# Fitting a helical minibinder to the toxin CcdB

A surface that mixes greasy side chains with charges and exposed backbone poses an awkward chemical problem. A binder has to cover the hydrophobic parts without stranding the polar groups it cuts off from water. The site considered here, on the bacterial toxin CcdB, is such a surface, and the binder is an 83-residue helical miniprotein.

Target sequence: MAKYDVYYAKADKTLLVDCQADILELLDTRVVVPLLPVADAPKPARHLNPLIELGGESYVMATQFLASISVRDLGDKIATLSDRNDDVNRALDTLITGF

Starting binder: SNMEEMALSTAESAVKLAGGDKKLTELLEKMKKAFDDGDREKFIKSFIEFIEVFYEIFKDDPDNIEAKHILTKLMLLIDRMVN

Backbone model:
Amino acid sequence: MAKYDVYYAKADKTLLVDCQADILELLDTRVVVPLLPVADAPKPARHLNPLIELGGESYVMATQFLASISVRDLGDKIATLSDRNDDVNRALDTLITGF
Amino acid sequence: SNMEEMALSTAESAVKLAGGDKKLTELLEKMKKAFDDGDREKFIKSFIEFIEVFYEIFKDDPDNIEAKHILTKLMLLIDRMVN
């Protein structure tokens, strides 16, 4: 598993993007951000909540809901956002500066 | 840098939650010295070790919400410092 990989959460099939640094890959947890269908998402804020296209559907990266999850609670990998790395990292930077 | 200062502040909270754990305290002092010396490589190395030790202390206490929040912030900070 690597940063930018997208998984289903086992519990509810929510899409989760892995935001964990690769140098921490030995930990039994991952830092993740949910990808919410646009219809179910809060109003997206500029830079914080980029729109992500997966499988013909649009999602909001809900960066403010960033959390740690056990690797055991991650389901199947279904995609990667490595081609959107700049947008993902900008969202994470925006979250940090808002602390 | 602001990221290093946030990492030090968060690491201080982690040591407090861990009851002044000896190993975490030693690693925090290494981080502080590296910060004072401007040695980014040494800071990052000590910070990674700090995160790993903190994780090991609390990994078997899944109901400790404060530990989860601190760990999440530490992991986010190291990610943004190395990229």

Every structure and outcome below is computed, and none is confirmed by experiment. Substitutions always refer to the binder. Each mutant is built on, and compared with, the current lead, meaning the best design up to that point.

## 1. I48V/M75A

Binder Ile48 in helix 3 and Met75 in helix 4 both shrink. The starting design cannot be placed reliably on CcdB, so their original contacts are unknown. The prediction flags this mutant as probably far tighter, and it becomes the current lead.

Val48 rests against target Ile23, while Ala75 grazes target Gln20, Leu24 and Val31. Less bulk plausibly lets the helices settle onto the surface, though neither substitution can be credited alone.

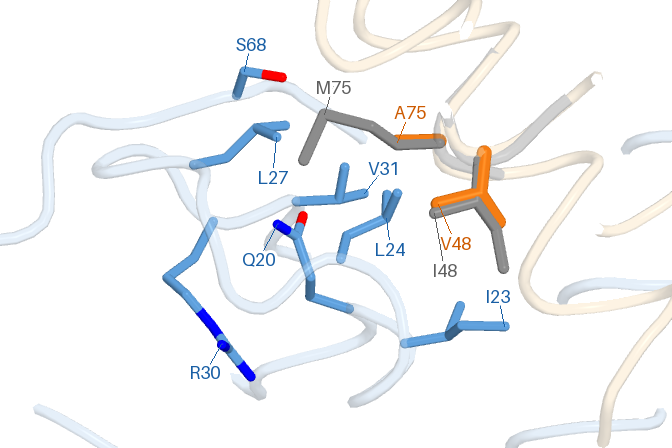
I48V/M75A near target Gln20, Ile23, Leu24 and Val31, with old side chains gray, new ones orange and target residues blue. These views use one predicted model apiece and draw its polar contacts as dashes; the text counts only contacts that most of the models share.

## 2. M3E/I78M

The binder is altered at Met3, which brushes target Asp93, and Ile78, which leans on target Leu24. Its predicted grip loosens, and the current lead stays.

Glu3 finds no lasting partner, while Met78 meets target Ile23 and Leu24. Binder Ile51 gains target Leu27, but binder Thr72 and Arg80 lose their packing against target Ala67 and Asn89, respectively. Helix 4 may be seated less well.

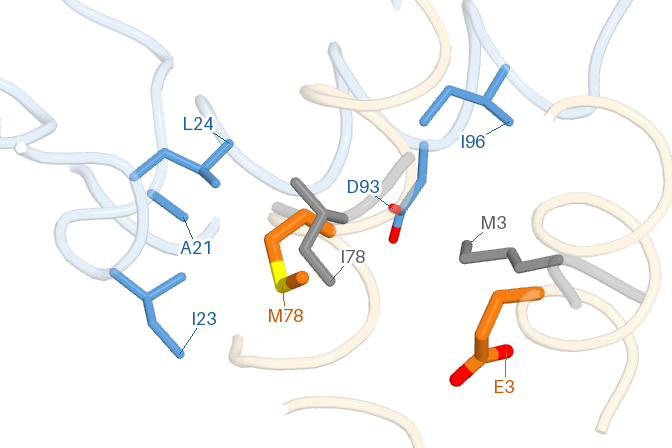
M3E/I78M with target Ile23, Leu24, Asp93 and Ile96.

## 3. Y55N

Binder Tyr55, in helix 3, lies against target Leu27 and Asp28 and hydrogen-bonds to the latter's backbone. Computationally, the asparagine mutant binds more favorably than the current lead and replaces it.

Asn55 keeps the contact with target Leu27 and hydrogen-bonds to Asp28, although binder Leu76 loses its packing on target Leu66. A polar side chain smaller than an aromatic ring may suit this partly charged loop better.

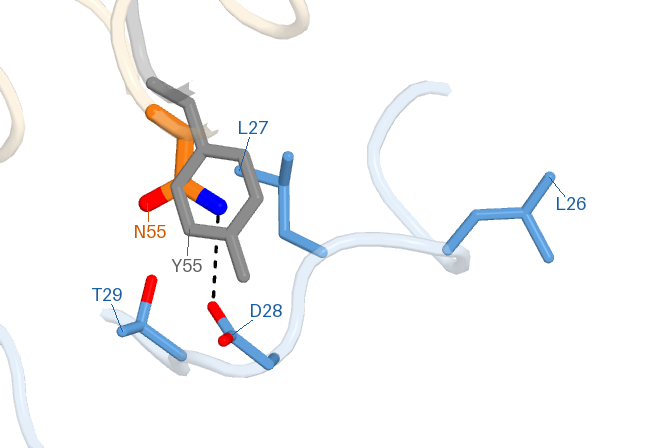
Y55N beside target Leu27, Asp28 and Thr29.

## 4. E52I/N55E

Binder Glu52 only skims target Leu27, while Asn55 engages target Leu27 and Asp28. With E52I/N55E, the binder is expected to hold on much as before, so the pair is not kept.

Both new side chains pack against target Leu27, and Glu55 hydrogen-bonds to target Thr29 and the Asp28 backbone. It also brings a negative charge close to that aspartate, which may cancel the gains.

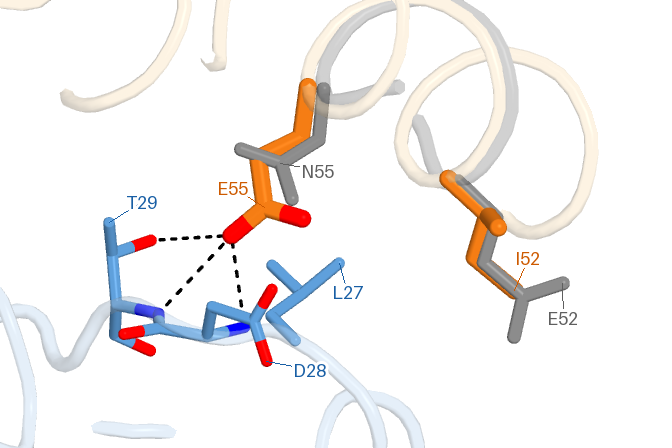
E52I/N55E beside target Leu27, Asp28 and Thr29.

## 5. K68F/V82A

These helix 4 positions make only glancing contacts, Lys68 with target Ser68 and Val82 with target Ala21 and Ile23. The prediction flags the mutant as probably far looser than the current lead.

Phe68 still only grazes the serine, and Ala82 has no steady partner, though binder Leu76 regains target Leu66. An aromatic ring may be a poor neighbor for the serine, but these small changes do not explain so large a drop.

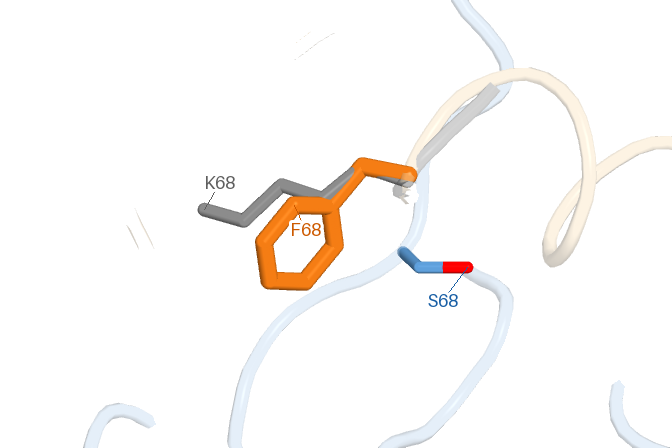
K68F next to target Ser68.

## 6. K68N/L76V

The binder is altered at Lys68, in light contact with target Ser68, and Leu76, which presses on target Leu92, Leu95 and Ile96. Its modelled grip tightens, making this the current lead.

Asn68 hydrogen-bonds to the backbone of target Ser68, while Val76 lightly touches target Val31, Leu66 and Ile96. Binder Leu71 now packs against target Ser68, and binder Leu77 against target Phe99. The new bond, the smaller side chain or both may help seat helix 4.

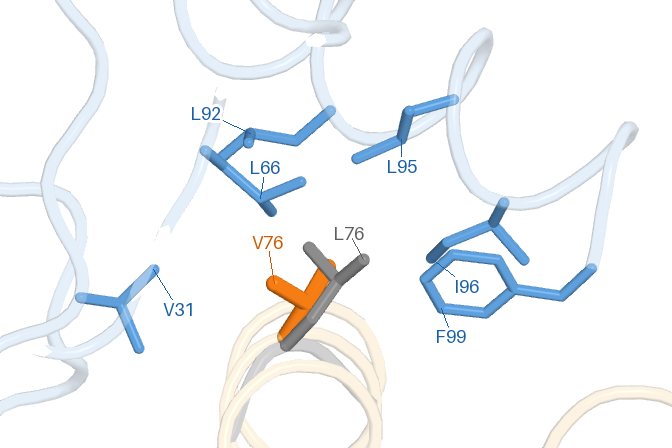
L76V among target Val31, Leu66, Leu92, Leu95 and Ile96.

## 7. T72L

Binder Thr72 nestles against target Leu66 and Ala67 and hydrogen-bonds to both the backbone and side chain of target Ser68. Computationally, leucine here binds far less favorably than the current lead.

Leu72 touches all of these and target Val31, but the hydrogen bonds vanish. Binder Asn68 and Leu71 also lose their hold on target Ser68, as binder Ile78 does on target Ile23. Extra hydrophobic contact apparently cannot replace a well-placed hydroxyl.

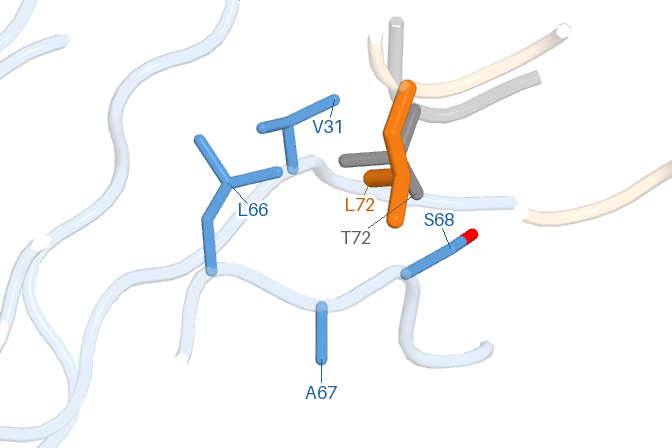
T72L with target Val31, Leu66, Ala67 and Ser68.

## 8. V76N/R80E

Binder Val76 skims target Val31, Leu66 and Ile96. Binder Arg80 lies along a target helix, touching Leu92 and Ile96, hydrogen-bonding to Asn89 and forming a salt bridge with Asp93. With V76N/R80E, the binder is predicted to bind far less avidly.

No reliable pose emerges. Judging from the current lead, glutamate would face an acid and asparagine would sit among hydrophobic groups, and either could be costly.

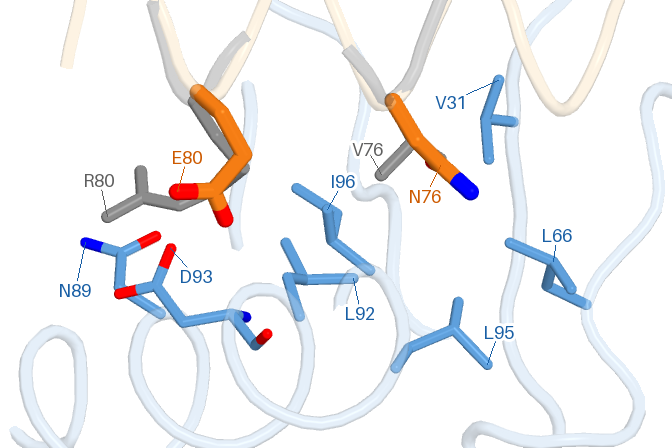
V76N/R80E laid onto the earlier design's pose, near target Val31, Leu66, Asn89 and Asp93.

## 9. I51W/R80Y

Aromatic rings replace binder Ile51, which rests on target Leu24, and Arg80, the partner of target Asp93. The prediction flags this pair as probably far looser than the current lead.

The binder's placement becomes too uncertain to read contacts. Tyrosine cannot form the salt bridge, and tryptophan may crowd the target loop, but the two effects cannot be separated.

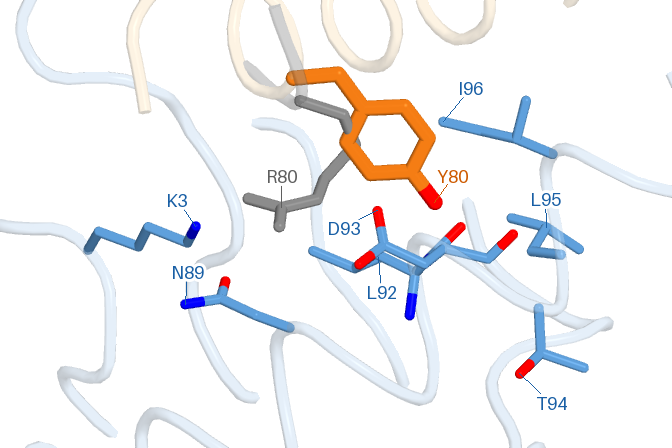
R80Y laid onto the earlier design's pose, near target Asn89, Leu92, Asp93 and Ile96.

## 10. D79Q/R80N

The binder loses two adjacent charges: Asp79, which pairs with target Lys3 and touches Ala21, and Arg80, which pairs with target Asp93. Its computed grip loosens sharply.

Gln79 keeps target Ala21 and hydrogen-bonds to target Lys3 and the Cys19 backbone, but Asn80 scarcely reaches target Asp93 and Ile96. Helix 4 also loses packing on target Ser68 and Phe99, while binder Met3 gains target Thr97. Neutral amides seem poor substitutes for this pair of salt bridges.

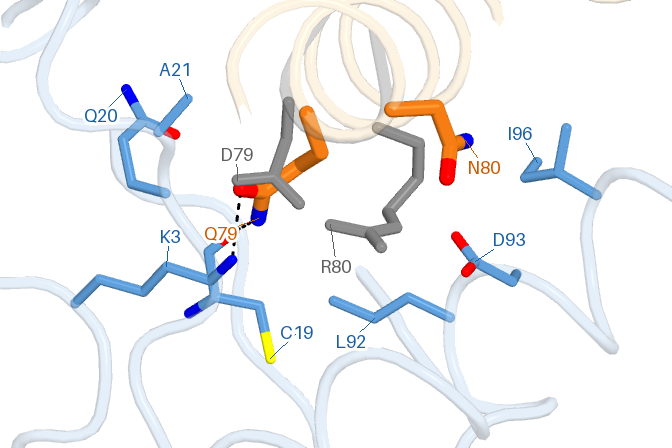
D79Q/R80N with target Lys3, Cys19, Ala21, Asp93 and Ile96.

## 11. N68K

Binder Asn68, bonded to the backbone of target Ser68, returns to lysine while Val76 stays. Computationally, this mutant binds less favorably than the current lead.

Lys68 merely brushes the serine, and binder Leu71 no longer packs against it, although binder Val76 gains target Leu92. This single change shows that asparagine matters to the prediction in its own right, probably through its hydrogen bond.

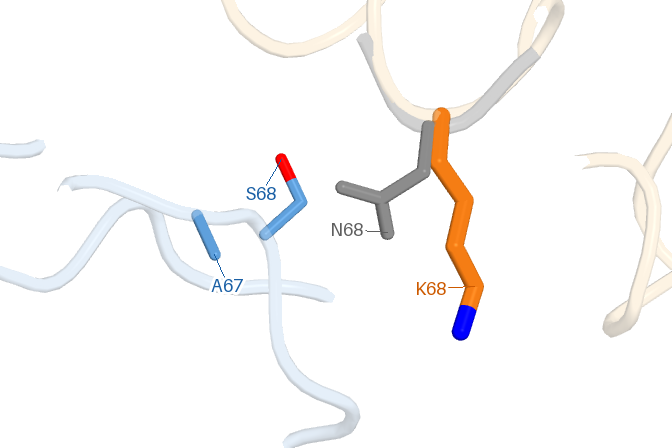
N68K beside target Ala67 and Ser68.

## 12. E52M

Binder Glu52 sits just within reach of target Leu27. With methionine there, the binder is expected to bind about as before, and the current lead stands.

Met52 lies against target Leu26 and Leu27, and binder Thr72 picks up target Val31. Position 52 may be too peripheral for added packing to matter much.

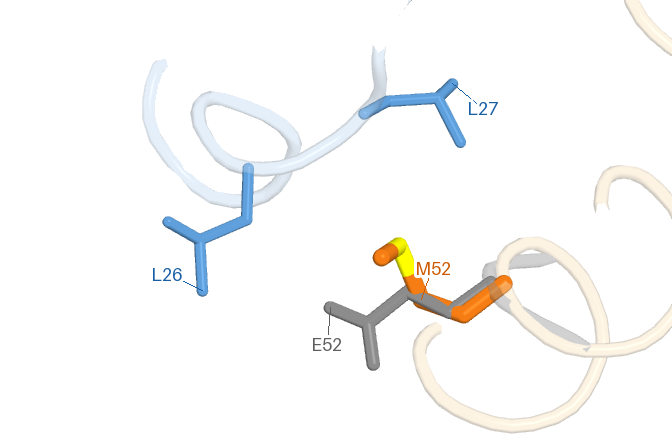
E52M beside target Leu26 and Leu27.

## 13. A75S/V76R

Binder Ala75 lightly contacts target Gln20, Leu24 and Val31, and binder Val76 does the same with target Val31, Leu66 and Ile96. The prediction flags their replacement as probably far looser than the current lead.

The complex has no dependable arrangement. A likely difficulty is fitting a long, charged arginine into hydrophobic surroundings, though the serine may contribute. Light contact need not mean spare room.

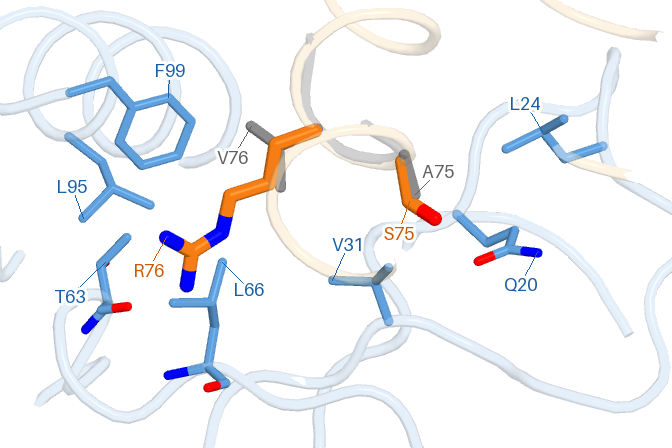
A75S/V76R laid onto the earlier design's pose, near target Gln20, Leu24, Val31 and Leu66.

## 14. N68M

The binder trades Asn68, hydrogen-bonded to the backbone of target Ser68, for methionine. Its predicted grip weakens.

Met68 only grazes the serine, and packing is lost between binder Leu71 and target Ser68 and between binder Ile78 and target Ile23. As with lysine, a longer side chain seems unable to stand in for the short amide.

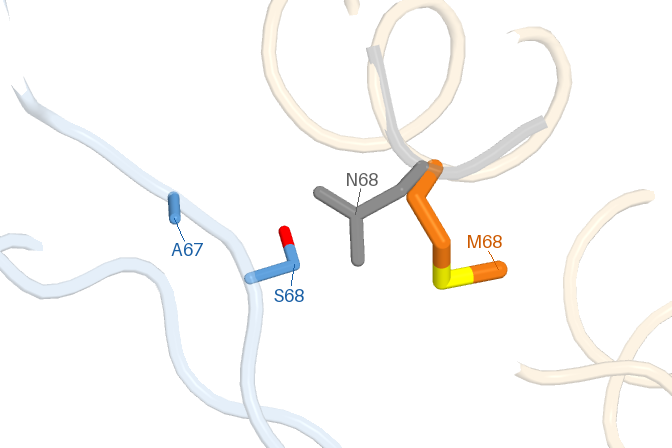
N68M beside target Ala67 and Ser68.

## 15. N2R/N55S

Binder Asn2 has no regular contact with CcdB, while Asn55 touches target Leu27 and bonds to target Asp28. Computationally, the mutant binds comparably to the current lead, which is retained.

Arg2 likewise finds no partner. Ser55 keeps target Leu27 but drops the hydrogen bond, suggesting that this bond is dispensable.

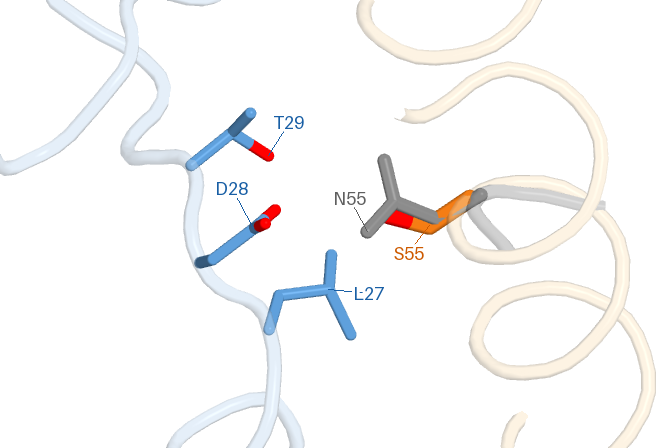
N55S beside target Leu27, Asp28 and Thr29.

## 16. T72S/I78Y

Binder Thr72 contacts the target from Leu66 to Ser68, and binder Ile78 covers target Ile23 and Leu24. With T72S/I78Y, the binder is predicted to bind far less avidly.

No trustworthy pose remains. Serine keeps the hydroxyl but lacks threonine's methyl group, while tyrosine may be too large for its spot. Either could be responsible.

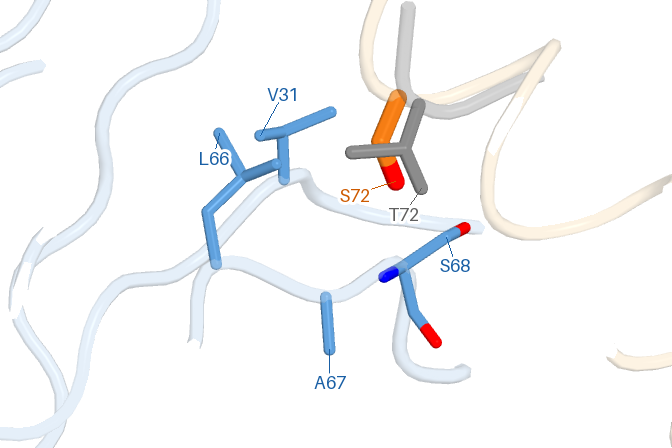
T72S laid onto the earlier design's pose, near target Val31, Leu66, Ala67 and Ser68.

## 17. M6F/N55M

Binder Met6, in helix 1, skims target Ile96 and Phe99, and binder Asn55 meets target Leu27 and Asp28. The prediction flags this mutant as probably far looser than the current lead.

Its position on CcdB is unresolved, so contacts offer no explanation. The rigid ring might disturb nearby packing, or methionine might suit the acidic loop poorly.

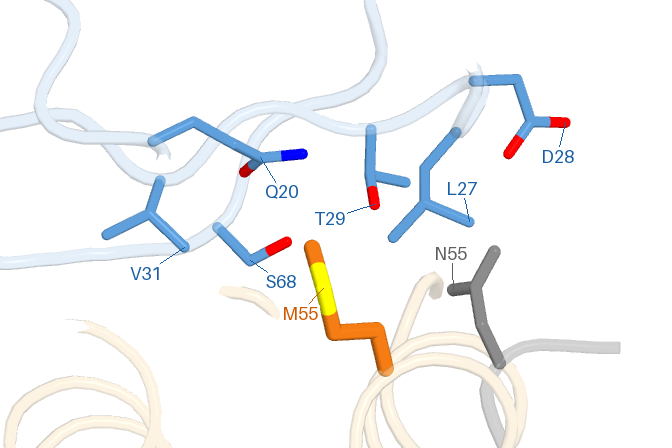
N55M laid onto the earlier design's pose, near target Leu27, Asp28 and Thr29.

## 18. I51M/N83S

The binder is altered at Ile51, against target Leu24, and at its terminal Asn83, which brushes target Lys3 and Ala21. Its modelled grip is essentially unchanged, and the pair is not carried forward.

Met51 still covers target Leu24 and Ser83 still grazes target Lys3, though binder Leu71 loses its packing on target Ser68. A flexible hydrophobic residue of similar size apparently does isoleucine's job.

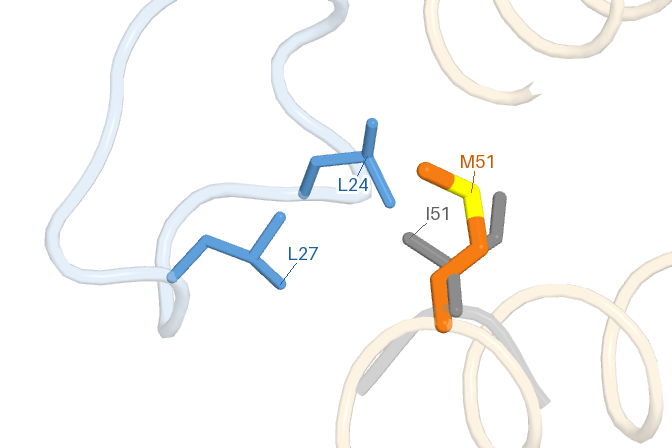
I51M beside target Leu24 and Leu27.

## 19. E52I/D79Y

Two binder acids are replaced: Glu52, at the edge of target Leu27, and Asp79, which rests on target Ala21 and pairs with target Lys3. Computationally, the mutant binds far less favorably than the current lead.

It cannot be placed with confidence. Since position 52 tolerates isoleucine in mutant 4 and methionine in mutant 12, suspicion falls on the lost salt bridge and added bulk at 79, although D79Y is not tested alone.

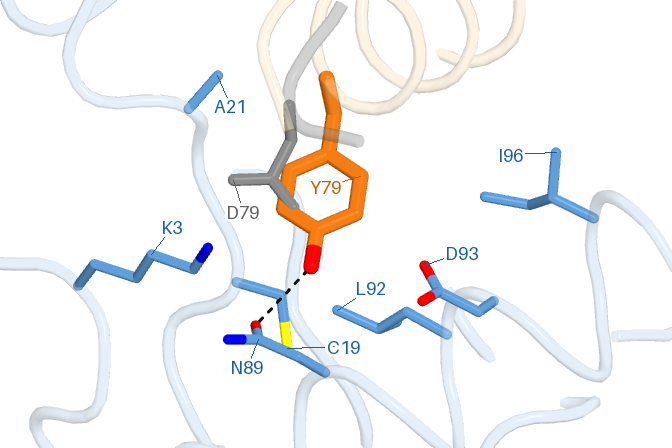
D79Y laid onto the earlier design's pose, near target Lys3, Cys19 and Ala21.

## What CcdB wants from a binder

The best design overall is mutant 6, which carries I48V/Y55N/K68N/M75A/L76V relative to the start. Its interface is modelled with confidence, and its predicted binding is far stronger than the starting design's.

Final binder: SNMEEMALSTAESAVKLAGGDKKLTELLEKMKKAFDDGDREKFIKSFVEFIEVFNEIFKDDPDNIEANHILTKLAVLIDRMVN

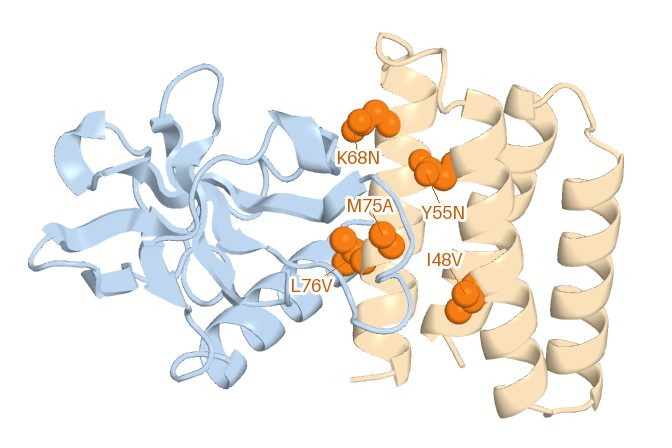
The final complex, with the target pale blue, the binder pale orange and side chains that differ from the start as orange spheres.

The predictions favor an interface carried by binder helix 4, with polar anchors at both ends. At one end, Asn68 and Thr72 hydrogen-bond to target Ser68, and single substitutions support both choices. At the other, binder Asp79 and Arg80 pair with target Lys3 and Asp93, though the evidence there comes from double mutants.

Between the anchors, the favored binder has small nonpolar residues at 75 and 76, with Leu77 against target Ile96 and Phe99. Binder Val48, Ile51 and Ile78 cover target Ile23 and Leu24 with medium-sized hydrophobic side chains. Binder position 52 is permissive, and 55 does well with a modest polar residue.

The predictions argue against trading the anchors' hydrogen bonds for hydrophobic bulk, removing the paired charges, or making positions 75 and 76 polar. Every mutant that introduces an aromatic ring also fares far worse, though each carries a second substitution. On this surface, they favor matching size and polarity over simply adding contacts.